Interviewer: One lysine on a target helix has three binder side chains gathered around it. It belongs to a DUF2922 domain-containing protein from Staphylococcus kloosii, and the binder is an 84-residue minibinder.

The target sequence is: MTQTLELTFTNDLKKPLKLQLSKIEHDVDATKVRNSMAALIDLDILRISKSKPTQVQSAHLIDKTIRTLFDVSTTPN

The starting binder is: SSMSEFEILALVLLNFLKNGMDIDIEGFFKLLKKLIKKPSPSESKKMEEAFEKFEKAVKGRDDPKAKIVKKNLKDLKKAFREAQ

Computed backbone of the complex, before any changes:
Amino acid sequence: MTQTLELTFTNDLKKPLKLQLSKIEHDVDATKVRNSMAALIDLDILRISKSKPTQVQSAHLIDKTIRTLFDVSTTPN
Amino acid sequence: SSMSEFEILALVLLNFLKNGMDIDIEGFFKLLKKLIKKPSPSESKKMEEAFEKFEKAVKGRDDPKAKIVKKNLKDLKKAFREAQ
């Protein structure tokens, strides 16, 4: 099962700015994520959609389950 | 065990490199370097995995962005060896 970590920041206009990190295979601690996001803001090195994040808003782990209806790529000739 | 701050930030940088985004690569590596503090054997393994991913991201590339990554990755790996 593949998880995606979605980081949401806001800019000075309260517009949400989102980053998605795919293929998360390990447990993720909320405090460490929040600290990482704050460090990125402090260092002023991120631009998301050409906008500067100024506040941490949220972080979500997104679970996705694939239910295959068909897949011809697995059928040998 | 949970992902470290180093691992989270390394994934952020990898995401930006893969998507061709314009970021302060030197600033990012400086942040990663500050997070290398007496790593445990488990943490060291995860850091080495991140180094391999950075190397793969720029393998065979000679553009200015790739050169910055290669230079800063070399410095980061030196700091990692010194922290062992």
């Amino acid at each position: 099962m593949t998880q995606t970590l979605e980081l949401t920041f806001t800019n000075d206009l309260k517009k949400p700015l989102k980053l998605q990190l795919s293929k998360i295979e390990h447990d993720v601690d909320a405090t460490k994520v929040r600290n990482s996001m704050a460090a990125l803001i402090d260092l002023d090195i991120l631009r998301i959609s050409k906008s500067k994040p100024t506040q941490v808003q949220s972080a979500h782990l997104i679970d996705k389950t694939i239910r295959t209806l068909f897949d011809v790529s697995t059928t040998p000739n | 065990s949970s992902m470290s701050e180093f691992e989270i930030l390394a994934l952020v940088l990898l995401n930006f490199l893969k998507n061709g985004m314009d970021i302060d690569i030197e600033g990012f590596f400086k942040l990663l370097k500050k997070l290398i503090k007496k790593p445990s054997p488990s943490e060291s393994k995860k850091m080495e995995e991140a180094f391999e991913k950075f190397e793969k991201a720029v393998k065979g590339r000679d553009d200015p962005k790739a050169k910055i990554v290669k230079k800063n990755l070399k410095d980061l790996k030196k700091a990692f060896r010194e922290a062992q």

How do they meet?

Designer: That lysine is Lys32. The binder's first helix runs past it and over the target's Leu19, Leu21 and Leu40, while the following loop and helix reach the target's Ile45. All structures and binding effects here come from computation, not experiment.

Interviewer: Take E5Q/L11I. In the first helix, Glu5 lies against the target's Lys32 and hydrogen-bonds to Asn35, while Leu11 grazes the target's Leu21 and Ile24. How does this fare against the start?

Designer: It is predicted to fare worse, with no reliable placement on the target. Losing the negative charge beside Lys32 may matter, but the two substitutions can't be separated.

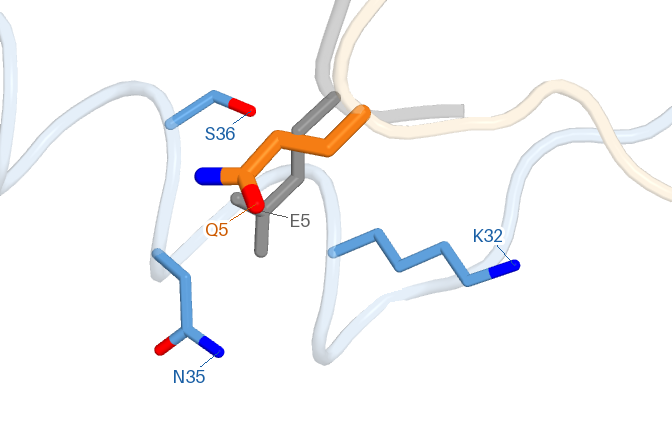
E5Q near the target's Lys32, Asn35 and Ser36, with the old side chain gray, the new one orange and target residues blue. Only one of the repeated predictions is pictured each time, with dashes for its possible hydrogen bonds; the discussion ignores those that don't recur across predictions.

Interviewer: E5H/F28L changes that glutamate along with Phe28, which rests on the target's Leu40 and Ile45 from the second helix. Would you expect it to destabilise the complex?

Designer: Yes, the complex is likely destabilised, and its arrangement becomes uncertain. Histidine lacks the negative charge and leucine is smaller than phenylalanine, so either could contribute.

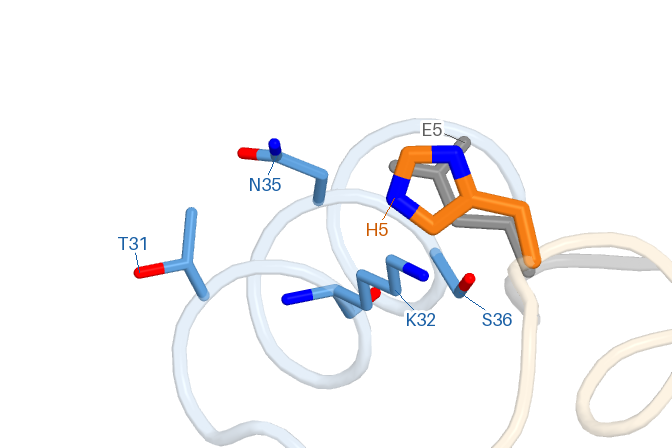
E5H with the target's Lys32, Asn35 and Ser36.

Interviewer: Asn15, in the first helix, hydrogen-bonds to the backbone of the target's Gln20 and touches its Leu21. Before I order N15L, does it hurt binding?

Designer: Yes, predicted binding suffers, and no dependable pose emerges. An exposed strand backbone may prefer a polar neighbour to leucine.

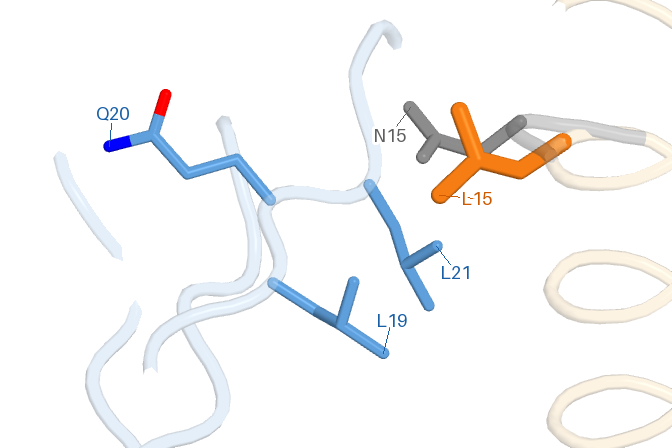
N15L beside the target's Leu19, Gln20 and Leu21.

Interviewer: Any benefit from E5K, at the glutamate that meets the target's Lys32 and Asn35?

Designer: None. It's a large predicted liability, with no trustworthy docking. A positive charge here probably repels Lys32.

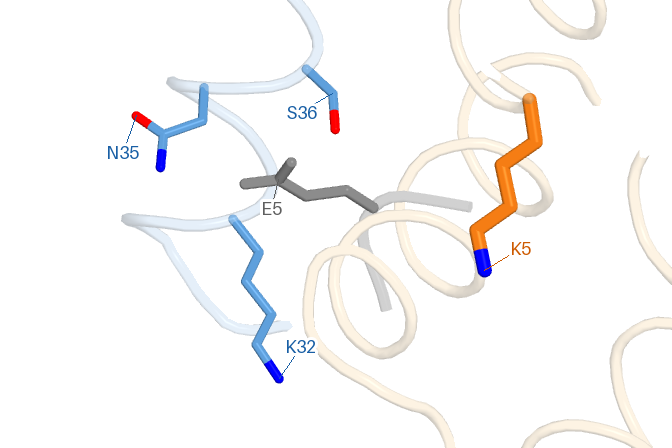
E5K laid onto the earlier pose, near the target's Lys32 and Asn35.

Interviewer: Val12, in the first helix, sits among the target's Leu19, Leu21 and Leu40, and the loop residue Asp24 touches the target's Ile45. How does V12D/D24E compare?

Designer: Far worse in the prediction, without a settled pose. Burying a charge among three leucines is the likelier cause, though neither substitution appears alone.

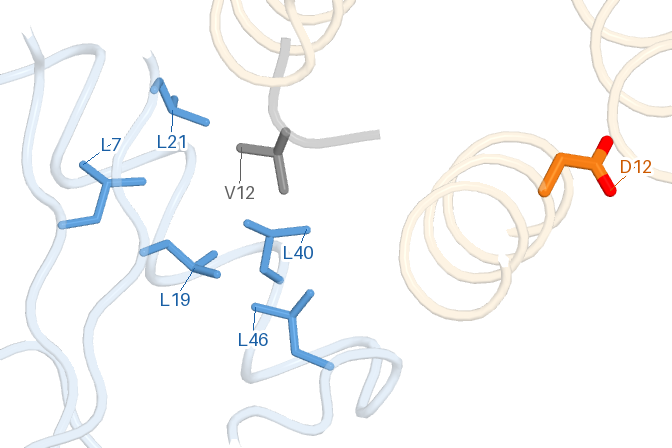
V12D laid onto the earlier pose, among the target's Leu19, Leu21 and Leu40.

Interviewer: The binder's Met21, in the loop, has no lasting target contact. Would M21E destabilise the complex?

Designer: No, the complex is likely stabilised, and this becomes the best design so far. Glu21 only brushes the target's Arg47. Charge attraction may help, but so faint a contact explains little.

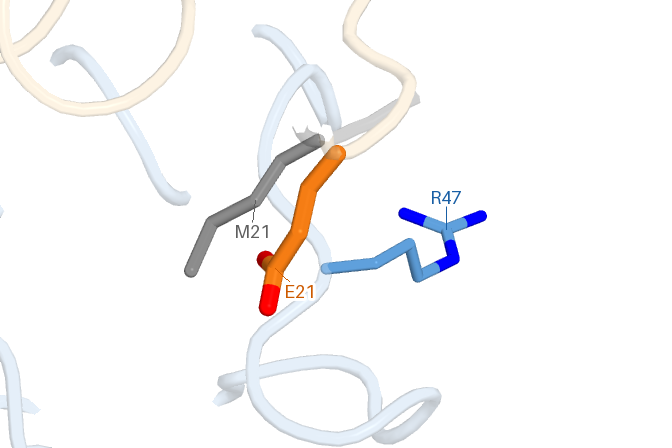
M21E near the target's Arg47.

Interviewer: Keeping Glu21, consider D24F, where the aspartate leans on the target's Ile45. Does it hurt binding?

Designer: No, it is predicted to help, so it is carried forward. Phe24 still touches Ile45, and their backbones now share a hydrogen bond. The gain may come from how the loop sits rather than from the ring itself.

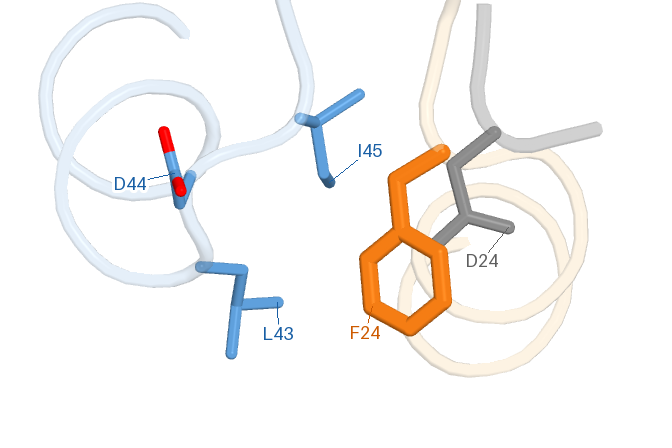
D24F beside the target's Leu43, Asp44 and Ile45.

Interviewer: In the same loop, Asp22 only just reaches the target's Arg47. Any benefit from D22E?

Designer: Yes, a predicted benefit, and it stays. Glu22 lies along Arg47 and forms a backbone-to-backbone hydrogen bond with it, while the binder's Val12 gains contact with the target's Leu46. The longer acid plausibly fits the arginine better.

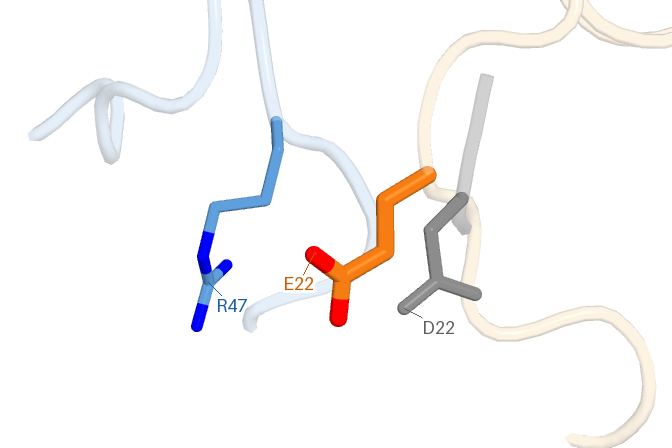
D22E with the target's Arg47.

Interviewer: How does E5V, replacing the partner of the target's Lys32 and Asn35, compare with the best design so far?

Designer: It is predicted to fare far worse. Val5 still touches Lys32, and the binder's Met3 gains contact with the target's His26, but the bond to Asn35 disappears. Packing alone apparently can't replace the acidic group.

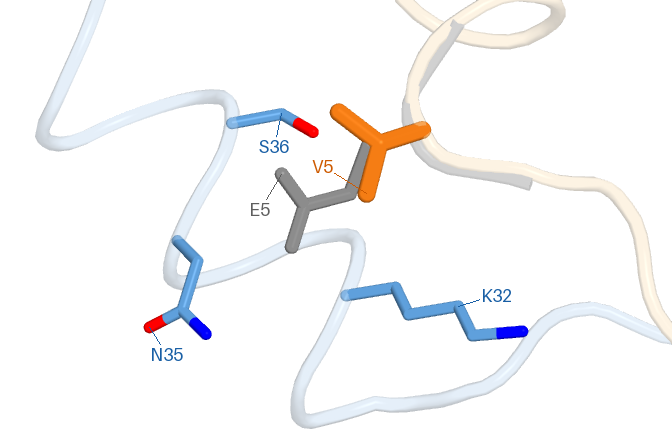
E5V facing the target's Lys32 and Asn35.

Interviewer: N15Q/F28M changes the asparagine on the target's Gln20 and Leu21, and the phenylalanine on its Leu40 and Ile45. Would the complex be destabilised?

Designer: No, it is likely stabilised, and both substitutions join the best design so far. Gln15 keeps Leu21 but loses the Gln20 bond, so that bond seems dispensable. Met28 keeps both partners. The binder's Ser2, Met3 and Ile23 gain packing on the target's Val28, His26 and Ile45, respectively. Flexible side chains may let the surfaces settle together, but neither substitution can take the credit alone.

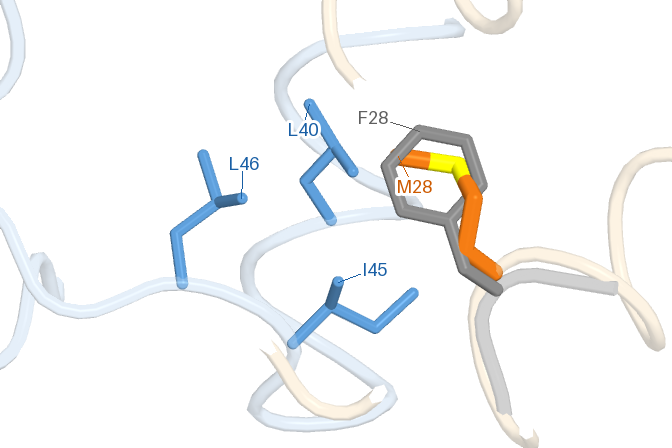
F28M against the target's Leu40, Ile45 and Leu46.

Interviewer: E5L/E7S replaces the glutamate at the target's Lys32 and Asn35, plus Glu7 in the same helix, which hydrogen-bonds to the target's His26. Does it hurt?

Designer: Yes, predicted binding suffers badly, and the pose is unresolved. Removing two polar anchors could explain that, though their shares are unknown.

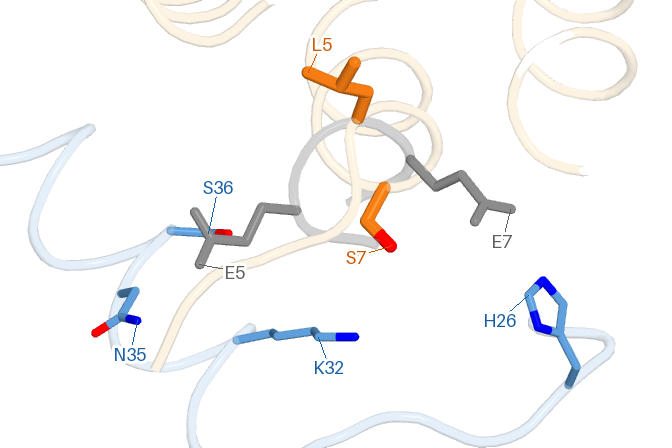
E5L/E7S laid onto the earlier pose, near the target's His26, Lys32 and Asn35.

Interviewer: Phe16, in the first helix, covers the target's Leu19 and Leu46. Any benefit from F16I?

Designer: None, it's a predicted liability. Ile16 touches both leucines, but probably fills the space less well than the ring. Elsewhere, the binder's Lys46 gains a hydrogen bond to the target's His26, and Ser2 loses its packing on the target's Val28.

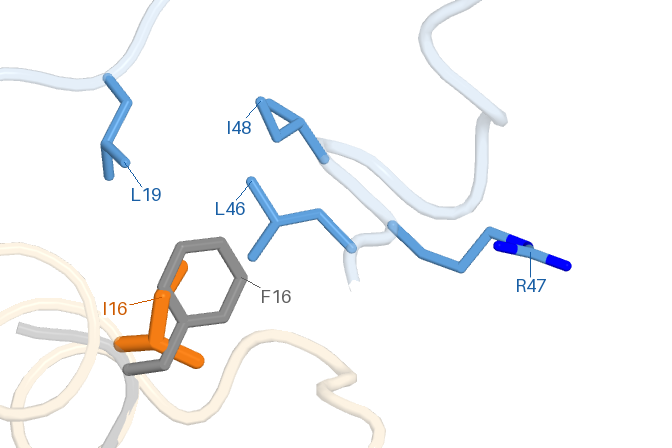
F16I near the target's Leu19 and Leu46.

Interviewer: Glu22 lies along the target's Arg47 and bonds to its backbone. How does E22I fare?

Designer: Far worse, by prediction, with no convincing pose. Isoleucine loses the charge, and its branching may disturb the loop.

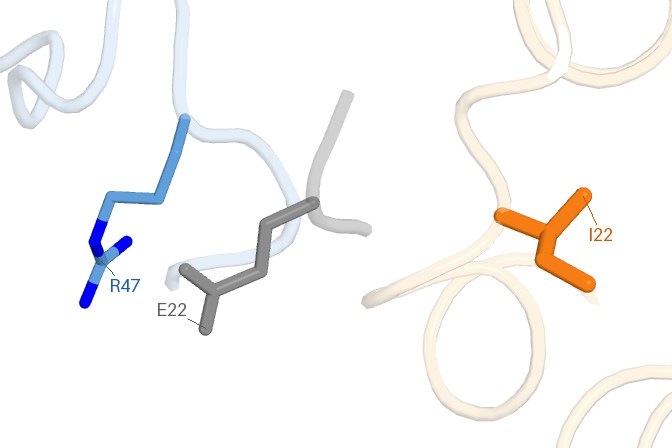
E22I laid onto the earlier pose, beside the target's Arg47.

Interviewer: Would E22P, at that same Arg47 contact, destabilise the complex?

Designer: Yes, it is likely destabilised severely, and the placement is again uncertain. Proline also lacks the charge, restricts the backbone and has no amide hydrogen to donate, any of which could spoil the pairing.

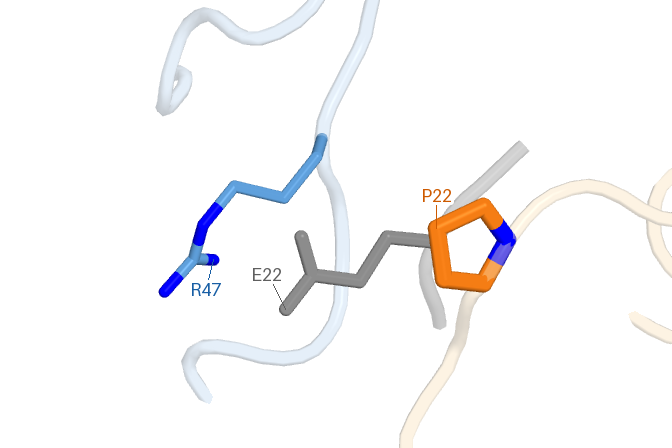
E22P beside the target's Arg47.

Interviewer: Phe24 touches the target's Ile45 and bonds to its backbone. Before I order F24D, does restoring the aspartate hurt?

Designer: No, it's predicted to be essentially neutral, and Phe24 stays. Asp24 keeps both interactions. With the substitutions adopted since, the loop apparently holds its place without the ring.

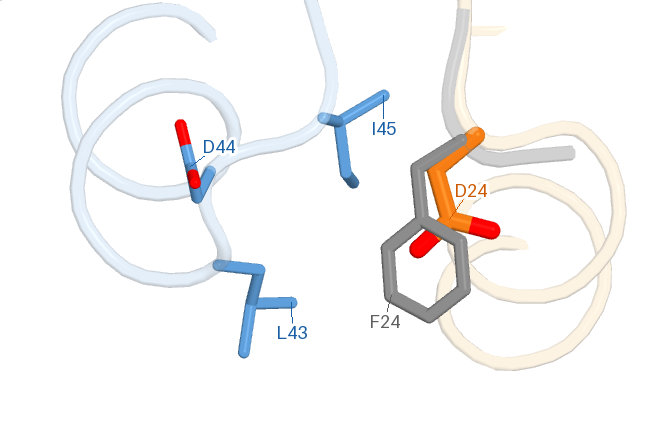
F24D beside the target's Leu43, Asp44 and Ile45.

Interviewer: Ser4, just before the first helix, grazes the target's Lys32. Any benefit from S4E?

Designer: None. It's a large predicted liability and leaves no reliable pose. The old contact doesn't explain that. The target's nearby Asp27 and Asp29 may repel the glutamate, or serine may help start the helix.

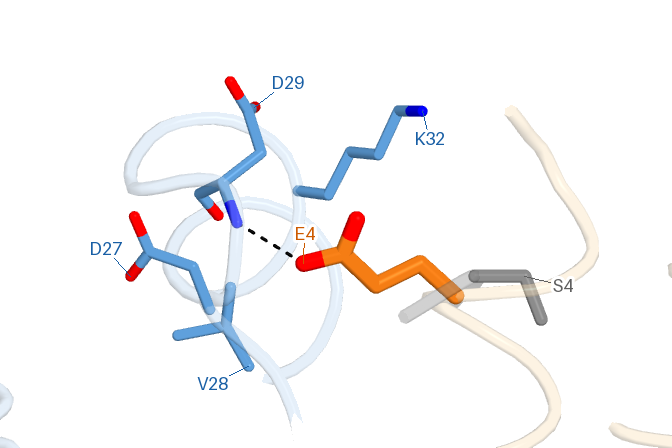
S4E near the target's Asp27, Asp29 and Lys32.

Interviewer: In the binder's opening loop, Ser2 touches the target's Val28 and hydrogen-bonds to Lys32, while Phe16 covers the target's Leu19 and Leu46. How does S2P/F16T compare?

Designer: It is predicted to fare worse. Pro2 merely skims the target's Asp27 and Asp29, Thr16 keeps only Leu19, and the binder's Met3 loses packing on the target's His26. Both sites give up contacts, so either could be responsible.

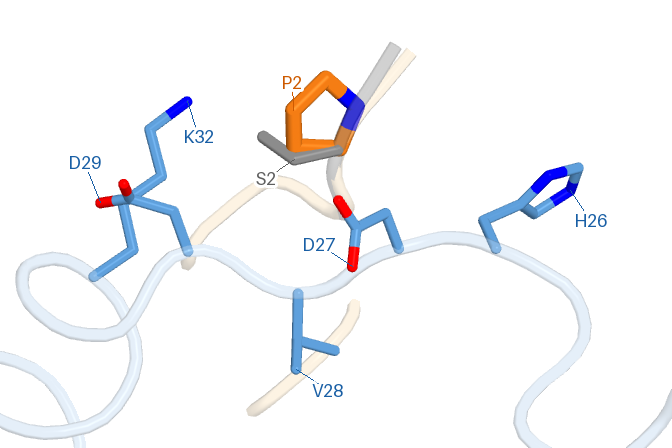
S2P near the target's Asp27, Val28, Asp29 and Lys32.

Interviewer: Which design comes out best overall?

Designer: The one carrying N15Q/M21E/D22E/D24F/F28M. It is predicted to bind far better than the start, with a confidently modelled interface in which the binder's Glu21 also hydrogen-bonds to the backbone of the target's Ser49.

Its sequence is: SSMSEFEILALVLLQFLKNGEEIFIEGMFKLLKKLIKKPSPSESKKMEEAFEKFEKAVKGRDDPKAKIVKKNLKDLKKAFREAQ

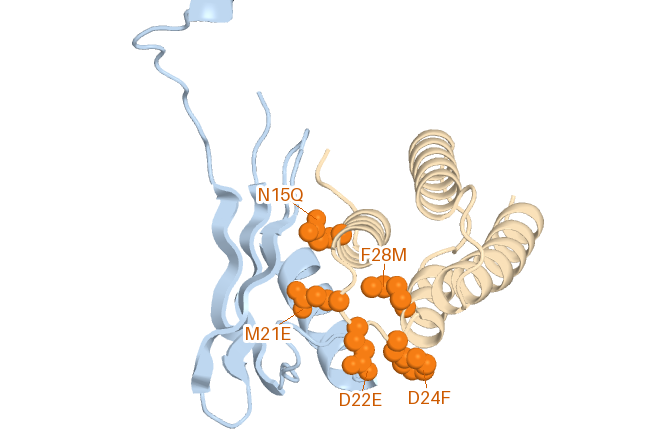
The whole final complex, with the target pale blue, the binder pale orange and side chains that differ from the start as orange spheres.

Interviewer: So what does this target want from a binder?

Designer: The predictions favor a hydrophobic centre with polar anchors around it. The binder's Ile8, Leu9, Val12, Phe16, Met28 and Leu31 supply the packing, with Val12 among the target's leucines and Phe16 preferred over smaller residues. Gln15 and Met28 are favored as a pair.

At one end, the predictions favor Glu5 against the target's Lys32 and Asn35, with Ser2, Met3 and Glu7 holding nearby contacts. At the other, they favor Glu21 and Glu22 near the target's Arg47, and backbone bonds to Arg47 and Ile45. Binder position 24 then accepts phenylalanine or aspartate.

They argue against losing the acid at binder position 5, and against glutamate at 4, leucine at 15, isoleucine or proline at 22, and probably a buried charge at 12.